User: My target is the ATP-dependent Clp protease adapter protein ClpS: MTRTTVTPRPQAKTRTERPKLYKVILLNDDFTPRDFVVTVLKGVFRMTEGEALGVMLTAHRRGACVVAVYTREVAETKAQQGTSAGQAAGYPLTFTTEREE

The starting design is an antibody Fv: VH: QVQLVQSGAEVKKPGASVKVSCKASGYTFINWTIHWVRQAPGQGLEWMGRIQPYIGTTKYAPRLQDRVTMTRDTSTSTVYMELSSLRSEDTAVYYCARKKDGSGPFAYWGQGTTVTVSS VL: DVVMTQSPLSLPVTLGQPASISCKSSQSLLYDNGNTALNWFQQRPGQSPRRLIYEVSNRDSGVPDRFSGSGSGTDFTLKISRVEAEDVGVYYCMQRFGTSATFGQGTRLEIK

Modelled complex:
Amino acid sequence: MTRTTVTPRPQAKTRTERPKLYKVILLNDDFTPRDFVVTVLKGVFRMTEGEALGVMLTAHRRGACVVAVYTREVAETKAQQGTSAGQAAGYPLTFTTEREE
Amino acid sequence: QVQLVQSGAEVKKPGASVKVSCKASGYTFINWTIHWVRQAPGQGLEWMGRIQPYIGTTKYAPRLQDRVTMTRDTSTSTVYMELSSLRSEDTAVYYCARKKDGSGPFAYWGQGTTVTVSS
Amino acid sequence: DVVMTQSPLSLPVTLGQPASISCKSSQSLLYDNGNTALNWFQQRPGQSPRRLIYEVSNRDSGVPDRFSGSGSGTDFTLKISRVEAEDVGVYYCMQRFGTSATFGQGTRLEIK
């Protein structure tokens, strides 16, 4: 993304009050089929096939991959939806959340 | 380089428990599932279970699930396997193992920990 | 549970000759997407197991090309085109279909 130039200003408050963002993270588990992971990424996270393949391969290669970033409530809901899709199919597919700094 | 270094040999009596450690280095510890596999003397390999250290989720082999517990300590990059109510048939070499990036499971193996259960 | 059955369990081989090890699963290891959850391991005397082949036919790095894997569905084969002295050990197939892993009983390869 294009970076925005910010004009310096005195800041009396230490922190912003906007909602904190949370990463949804796909964890590799060595059991869930690659195609099923892609299917969930497309269905729950509305990824294109190319995006879903990229995320799946990154998780496969590095053990984990950030899928998306949302507000806390949305991130938790999406992570649970993805994890539940795995459970319904009998796979240990896991999405978790972590606060973005 | 990826390394899995296990704790030393243990001698235990029947009914006791044993806790074997596997310290990981050379990679991002919490990103990778660690499996445990054991091998009784003169026998084949038996998968015991696995732990995903990111949030500590586990899956155990059905034969062992009532006696095995796997935990991790993210501050020391270490996973633990504890086996309770030990029997003589639990005498074995215990291995931790991890997948290699871009490939399937069990590419990296620890050196093994001998646990002997005897009266 | 998926049961993995290896044959033979003992395989005496003359140096330089080919060797073939069969592994059969009690159910198909083929996923809907065409991937197959079958791997091969070697354990030399006194050593930790070493992965040779993952996903049926992919050799791990550093594994000599005299090792090859093949098969599909429920029937899999590990071949060694020319057995060398360093190949002595026990060979295991392993499945990771679903939520658990199981190994075959092992095939002990010996030089006769």

How does it sit on the target?

Advisor: Every structure and binding change here is computed by a predictive model, not measured. Numbering runs sequentially along each chain.

Heavy N31 and W32 hydrogen-bond to the backbone of target R62, while heavy Y54 and I55 lie against the target's strands. Heavy H35, heavy K99 and light R96 gather around the target loop carrying D30 and F31. Light E55 forms a salt bridge with target R34.

User: Light R96 touches target D30 and F31, hydrogen-bonding to the D30 backbone, and light T99 rests on target P92. What does light R96N+T99Q do to affinity?

Advisor: It raises predicted affinity, and this variant becomes the running best. Light N96 keeps the backbone bond, while light Q99 spreads over target G90, Y91 and P92 and bonds to the G90 backbone. Heavy K99 loses its salt bridge to target D30. Glutamine's longer reach may help, though the two mutations arrive together.

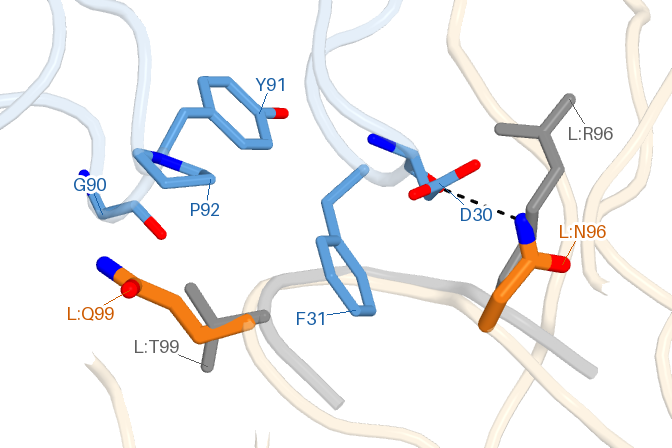
Light R96N+T99Q beside target D30, F31 and G90 to P92, with old side chains gray, new ones orange and target residues blue. The close-ups each come from a single predicted structure, whose polar contacts are dashed; the text follows the consensus of the predictions, so the two can differ.

User: Heavy Y54 lies against target I25, L27 and T96 and hydrogen-bonds to target E98. Consider heavy Y54F. Does it raise, lower or preserve binding?

Advisor: It lowers predicted binding sharply, leaving no reliable pose. Phenylalanine lacks only the hydroxyl, which suggests that a polar partner for target E98 matters.

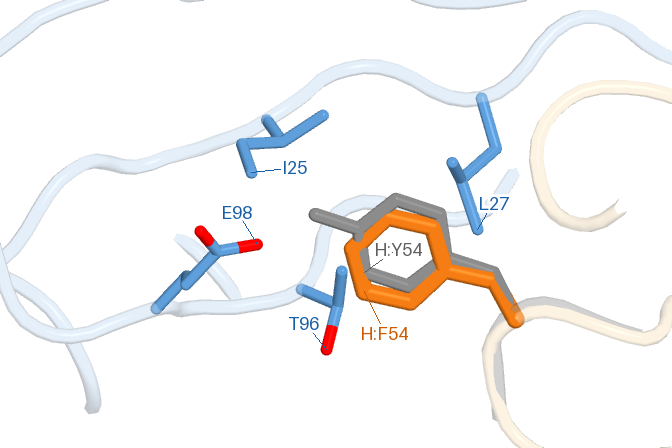
Heavy Y54F with target I25, L27, T96 and E98.

User: Heavy N31 bonds to the target R62 backbone and touches target G63 and A64. Heavy N31M: keep or toss?

Advisor: Toss; modelled binding is far worse. The antibody cannot be placed with confidence, but methionine's side chain cannot replace the amide's hydrogen bond and may be too long here.

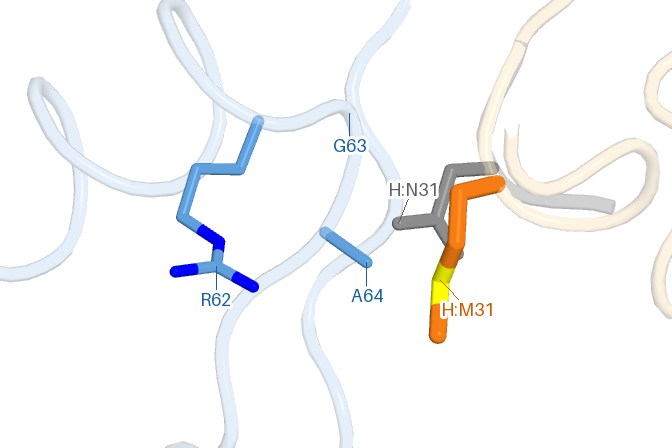
Heavy N31M with target R62, G63 and A64.

User: Heavy D101 touches target R61, and light Q99 holds the target loop from G90 to P92. Judge heavy D101E + light Q99T: does binding drop?

Advisor: Yes, it is predicted to drop. Heavy E101 still meets target R61, but light T99 only grazes the loop, without the backbone bond. Heavy K99 also loses a hydrogen bond to target N28. Shortening light 99 is a plausible cause, though this pair doesn't isolate it.

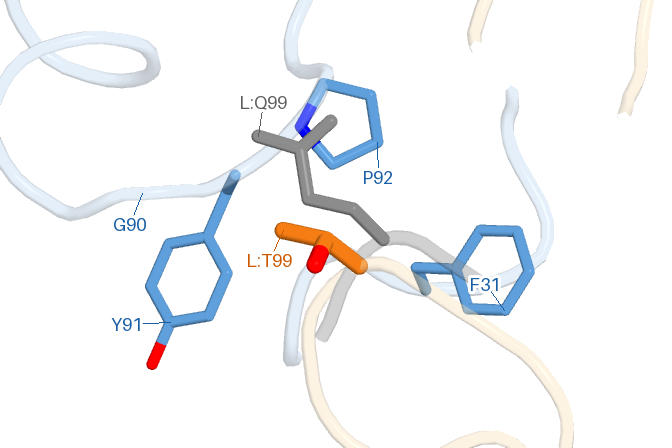
Light Q99T with target F31, G90, Y91 and P92.

User: Heavy G102 bonds through its backbone to target H60, and heavy P105 sits against target D30. Verdict on heavy G102Y+P105N?

Advisor: Strongly detrimental to predicted binding, with no trustworthy pose to inspect. Glycine permits unusual backbone angles and proline restricts them, so either replacement could reshape this CDR-H3 loop.

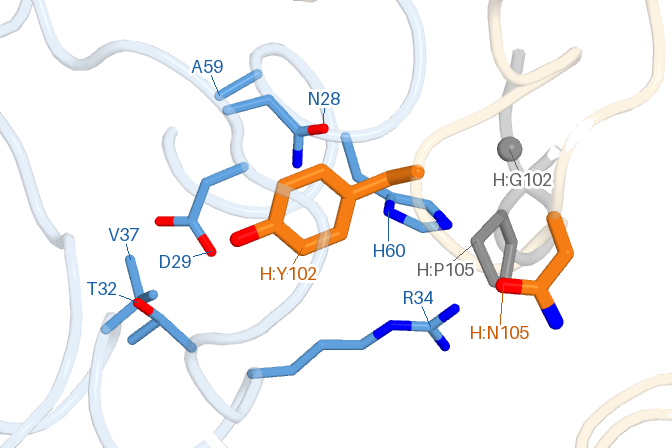
Heavy G102Y+P105N overlaid on the earlier design's pose, near target N28, D29, R34 and H60.

User: Light Q99 still lies along target G90 to P92, bonded to the G90 backbone. What does light Q99A do to affinity?

Advisor: It greatly lowers expected affinity, and the placement becomes uncertain. This single mutation shows that the glutamine matters in the model, probably because it reaches a loop that alanine and threonine are too short to hold well.

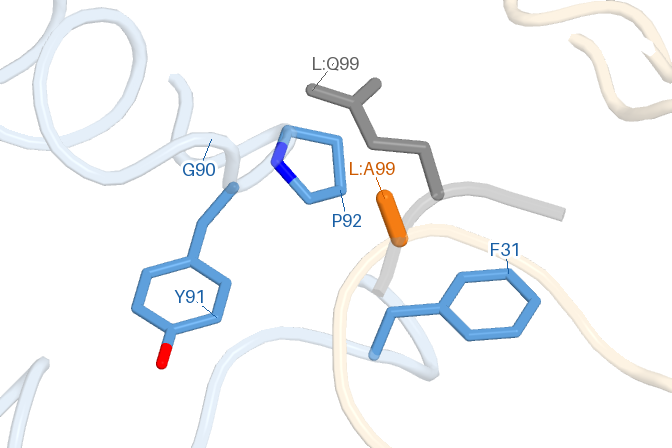
Light Q99A with target F31, G90, Y91 and P92.

User: Light S100 only brushes target F31. Consider light S100Y. Does it raise, lower or preserve binding?

Advisor: It roughly preserves predicted binding and is not carried forward. Light A101 gains contact with target F31, but the tyrosine itself stays at the margin, apparently adding little.

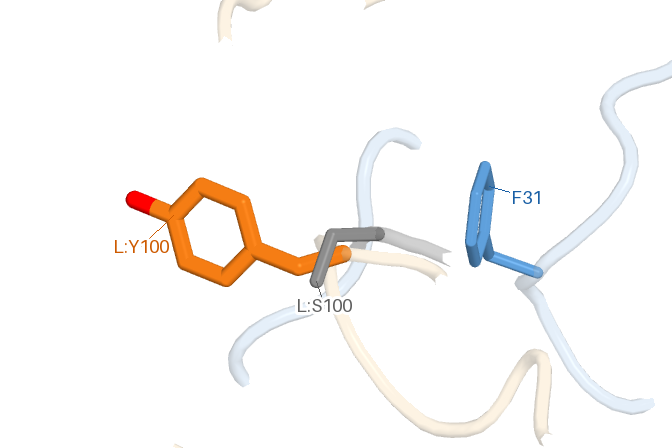
Light S100Y with target F31.

User: Heavy Y54 covers target I25, L27 and T96 and bonds to target E98. Heavy K99 bonds to target N28 and H60 and touches target D30. Heavy Y54R+K99N: keep or toss?

Advisor: Keep; computed binding improves, making this the running best. Heavy R54 trades the ring's packing for a salt bridge with target E98. Heavy N99 retains the contact with target D30, while light E55 loses its bridge to target R34. Arginine, like tyrosine, can donate hydrogen bonds to a carboxylate, which fits the phenylalanine result, but neither mutation earns the credit alone.

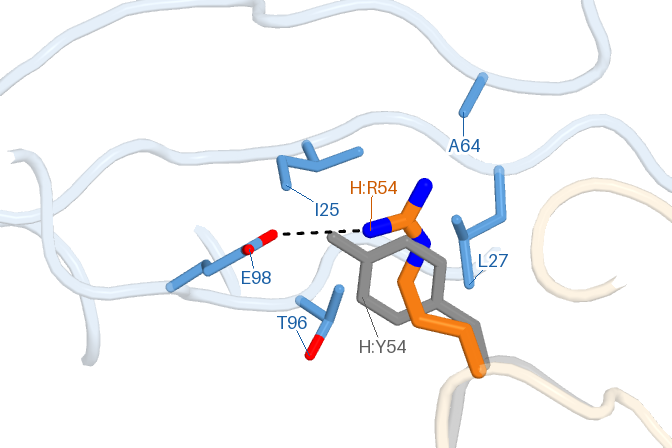
Heavy Y54R with target I25, L27, A64, T96 and E98.

User: Light N35 skims target P33 and R34. Judge light N35F: does binding drop?

Advisor: No, it holds about steady in the prediction, and the running best is unchanged. Light F35 settles against target R34, but that added contact brings no clear benefit.

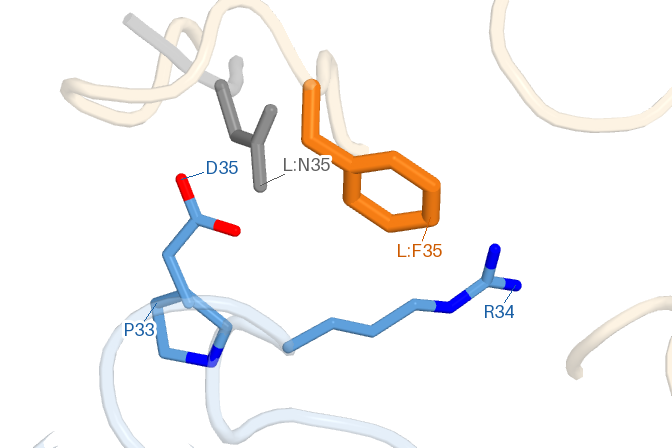
Light N35F with target P33, R34 and D35.

User: Heavy Q52 touches target L27, and heavy R54 pairs with target E98. Verdict on heavy Q52Y+R54T?

Advisor: Very detrimental to modelled binding, and no dependable pose emerges. Threonine is uncharged and probably too short to reach target E98, while tyrosine might crowd target L27. Either could be responsible.

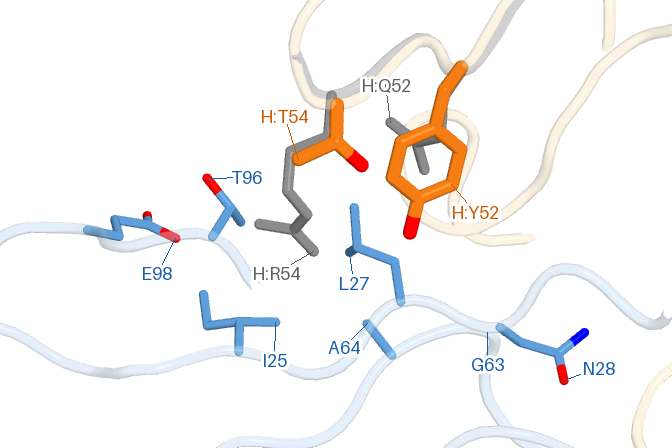
Heavy Q52Y+R54T overlaid on the earlier design's pose, near target I25, L27, T96 and E98.

User: The heavy G102 backbone now bonds to target R34, which heavy S103 just grazes. What does heavy G102R+S103E do to affinity?

Advisor: It lowers predicted affinity. The heavy R102 backbone bonds to target H60 instead, and heavy E103 hardly reaches target R34 or H60. Neither new charge finds a salt bridge on the target, so there may be little to offset losing the glycine.

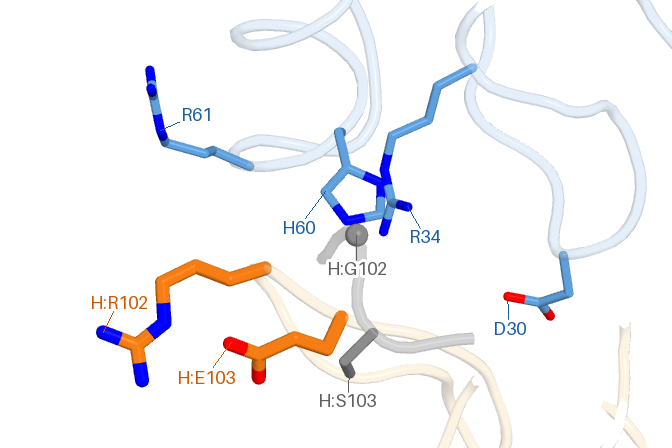
Heavy G102R+S103E with target D30, R34, H60 and R61.

User: Light S100 remains at the fringe of target F31. Consider light S100M. Does it raise, lower or preserve binding?

Advisor: Computed binding is about the same, so serine stays. Methionine, like tyrosine, scarcely meets target F31, suggesting that this side chain contributes little.

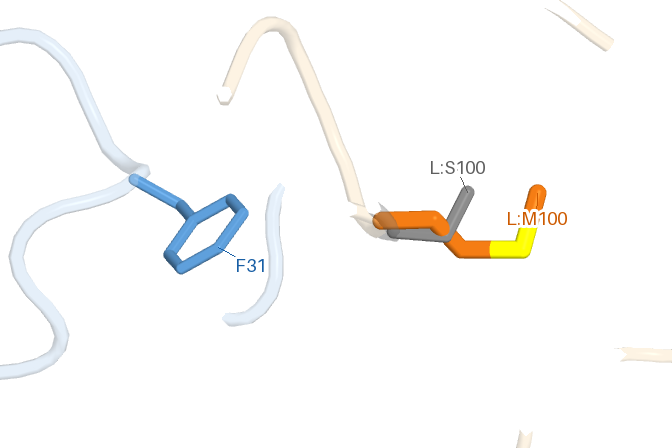
Light S100M with target F31.

User: Light Y31 bonds to the target F31 backbone and leans on target P33 and Y91. Light Y31V: keep or toss?

Advisor: Keep; predicted binding improves greatly, giving a new running best. Light V31 retains only the contact with target P33. However, heavy F106 now meets target F31, and target R34 gains a hydrogen bond from light N35 and regains its bridge to light E55. Heavy N31 loses contact with target A64. The smaller side chain may let its neighbours settle closer, outweighing its own lost bond.

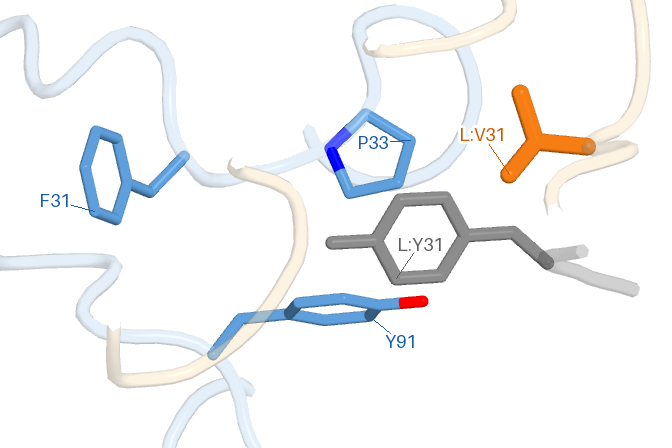
Light Y31V with target F31, P33 and Y91.

User: Heavy G102 now shares a backbone-to-backbone hydrogen bond with target H60. Judge heavy G102H: does binding drop?

Advisor: Yes, modelled binding drops steeply. The heavy H102 backbone bonds to target R34 and H60, but heavy F106 leaves target F31. Light N35 loses its bond to target R34, and light Q99 loses one to the target Y91 backbone. Bulk here seems to disturb the fit of both chains.

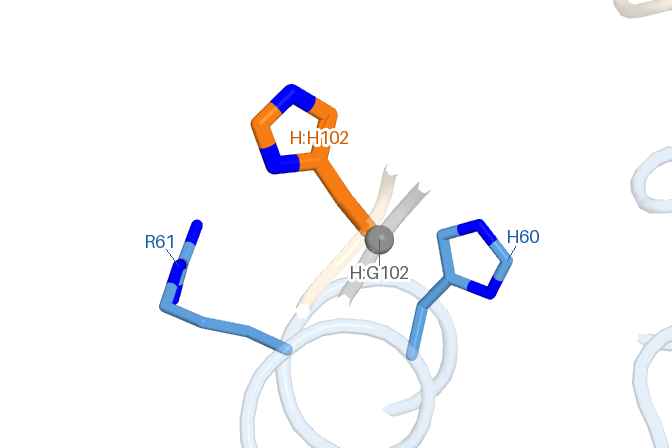
Heavy G102H with target H60 and R61.

User: Starting from that same glycine, bonded to target H60, what is the verdict on heavy G102R alone?

Advisor: Strongly detrimental in the prediction. Heavy R102 touches target H60 and bonds to it through the backbone, but brings a positive charge near target R61. Heavy H35 and P105 gain contacts with target D30, while heavy F106 and light G98 lose theirs with target F31. Repulsion may contribute, though losing glycine's small size and flexibility better fits all the variants here.

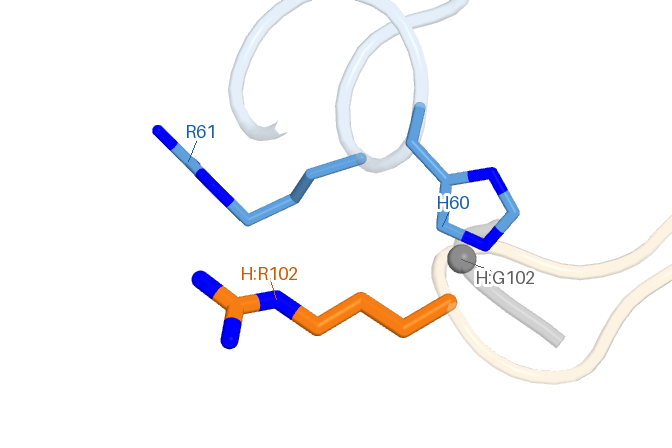
Heavy G102R with target H60 and R61.

User: Heavy N99 now rests on target D30, hydrogen-bonding to it and to the target D29 backbone. What does heavy N99G do to affinity?

Advisor: It raises expected affinity, and the variant becomes the running best. Glycine hardly contacts target D30, which bonds to heavy H35 instead. Heavy W32 bonds to the target R62 backbone again, and heavy N31 returns to target A64. In exchange, heavy G102 loses its backbone bond to target H60, heavy F106 leaves target F31, and light F97 leaves target P33. Extra room may help, but these mixed changes don't clearly explain the gain.

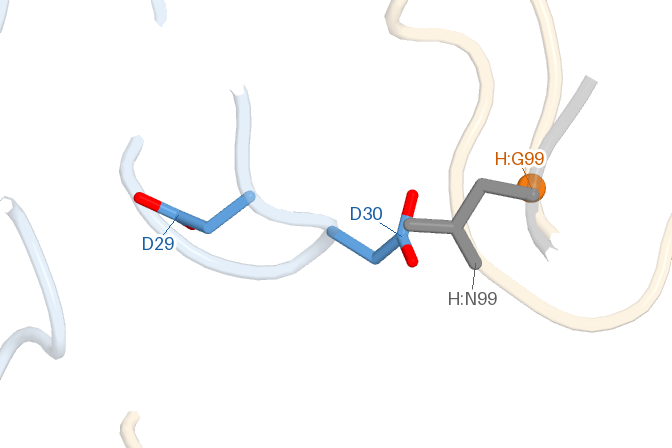
Heavy N99G with target D29 and D30.

User: Which design is best overall?

Advisor: The one carrying heavy Y54R+K99G and light Y31V+R96N+T99Q. It has a confidently modelled interface and is predicted to bind far better than the start.

Its sequence is: VH: QVQLVQSGAEVKKPGASVKVSCKASGYTFINWTIHWVRQAPGQGLEWMGRIQPRIGTTKYAPRLQDRVTMTRDTSTSTVYMELSSLRSEDTAVYYCARGKDGSGPFAYWGQGTTVTVSS VL: DVVMTQSPLSLPVTLGQPASISCKSSQSLLVDNGNTALNWFQQRPGQSPRRLIYEVSNRDSGVPDRFSGSGSGTDFTLKISRVEAEDVGVYYCMQNFGQSATFGQGTRLEIK

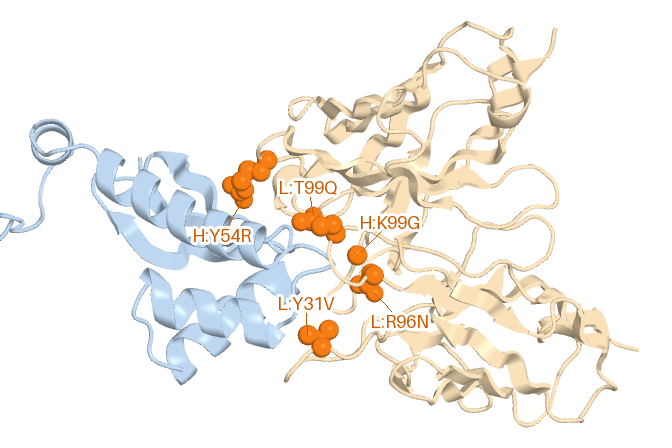
The final complex, with the target pale blue, the binder pale orange and side chains that differ from the start as orange spheres.

User: What does this target want from a binder?

Advisor: The predictions favor polar side chains that reach the target's exposed backbone and charges. That means asparagine at heavy 31 for the target R62 backbone, glutamine at light 99 along target G90 to P92, and a long hydrogen-bond donor such as arginine at heavy 54 for target E98. In the best model, heavy H35 and light N96 hold target D30 and F31, heavy W32 covers target R61 to G63, and light E55 pairs with target R34, though no variant tests these individually.

They also favor compact residues at three places: valine at light 31 against target P33, and glycine at heavy 99 and 102. Larger side chains at light 35 and 100 make little predicted difference. The predictions argue against bulk at heavy 102, methionine at heavy 31, shortening light 99 and leaving target E98 without a partner.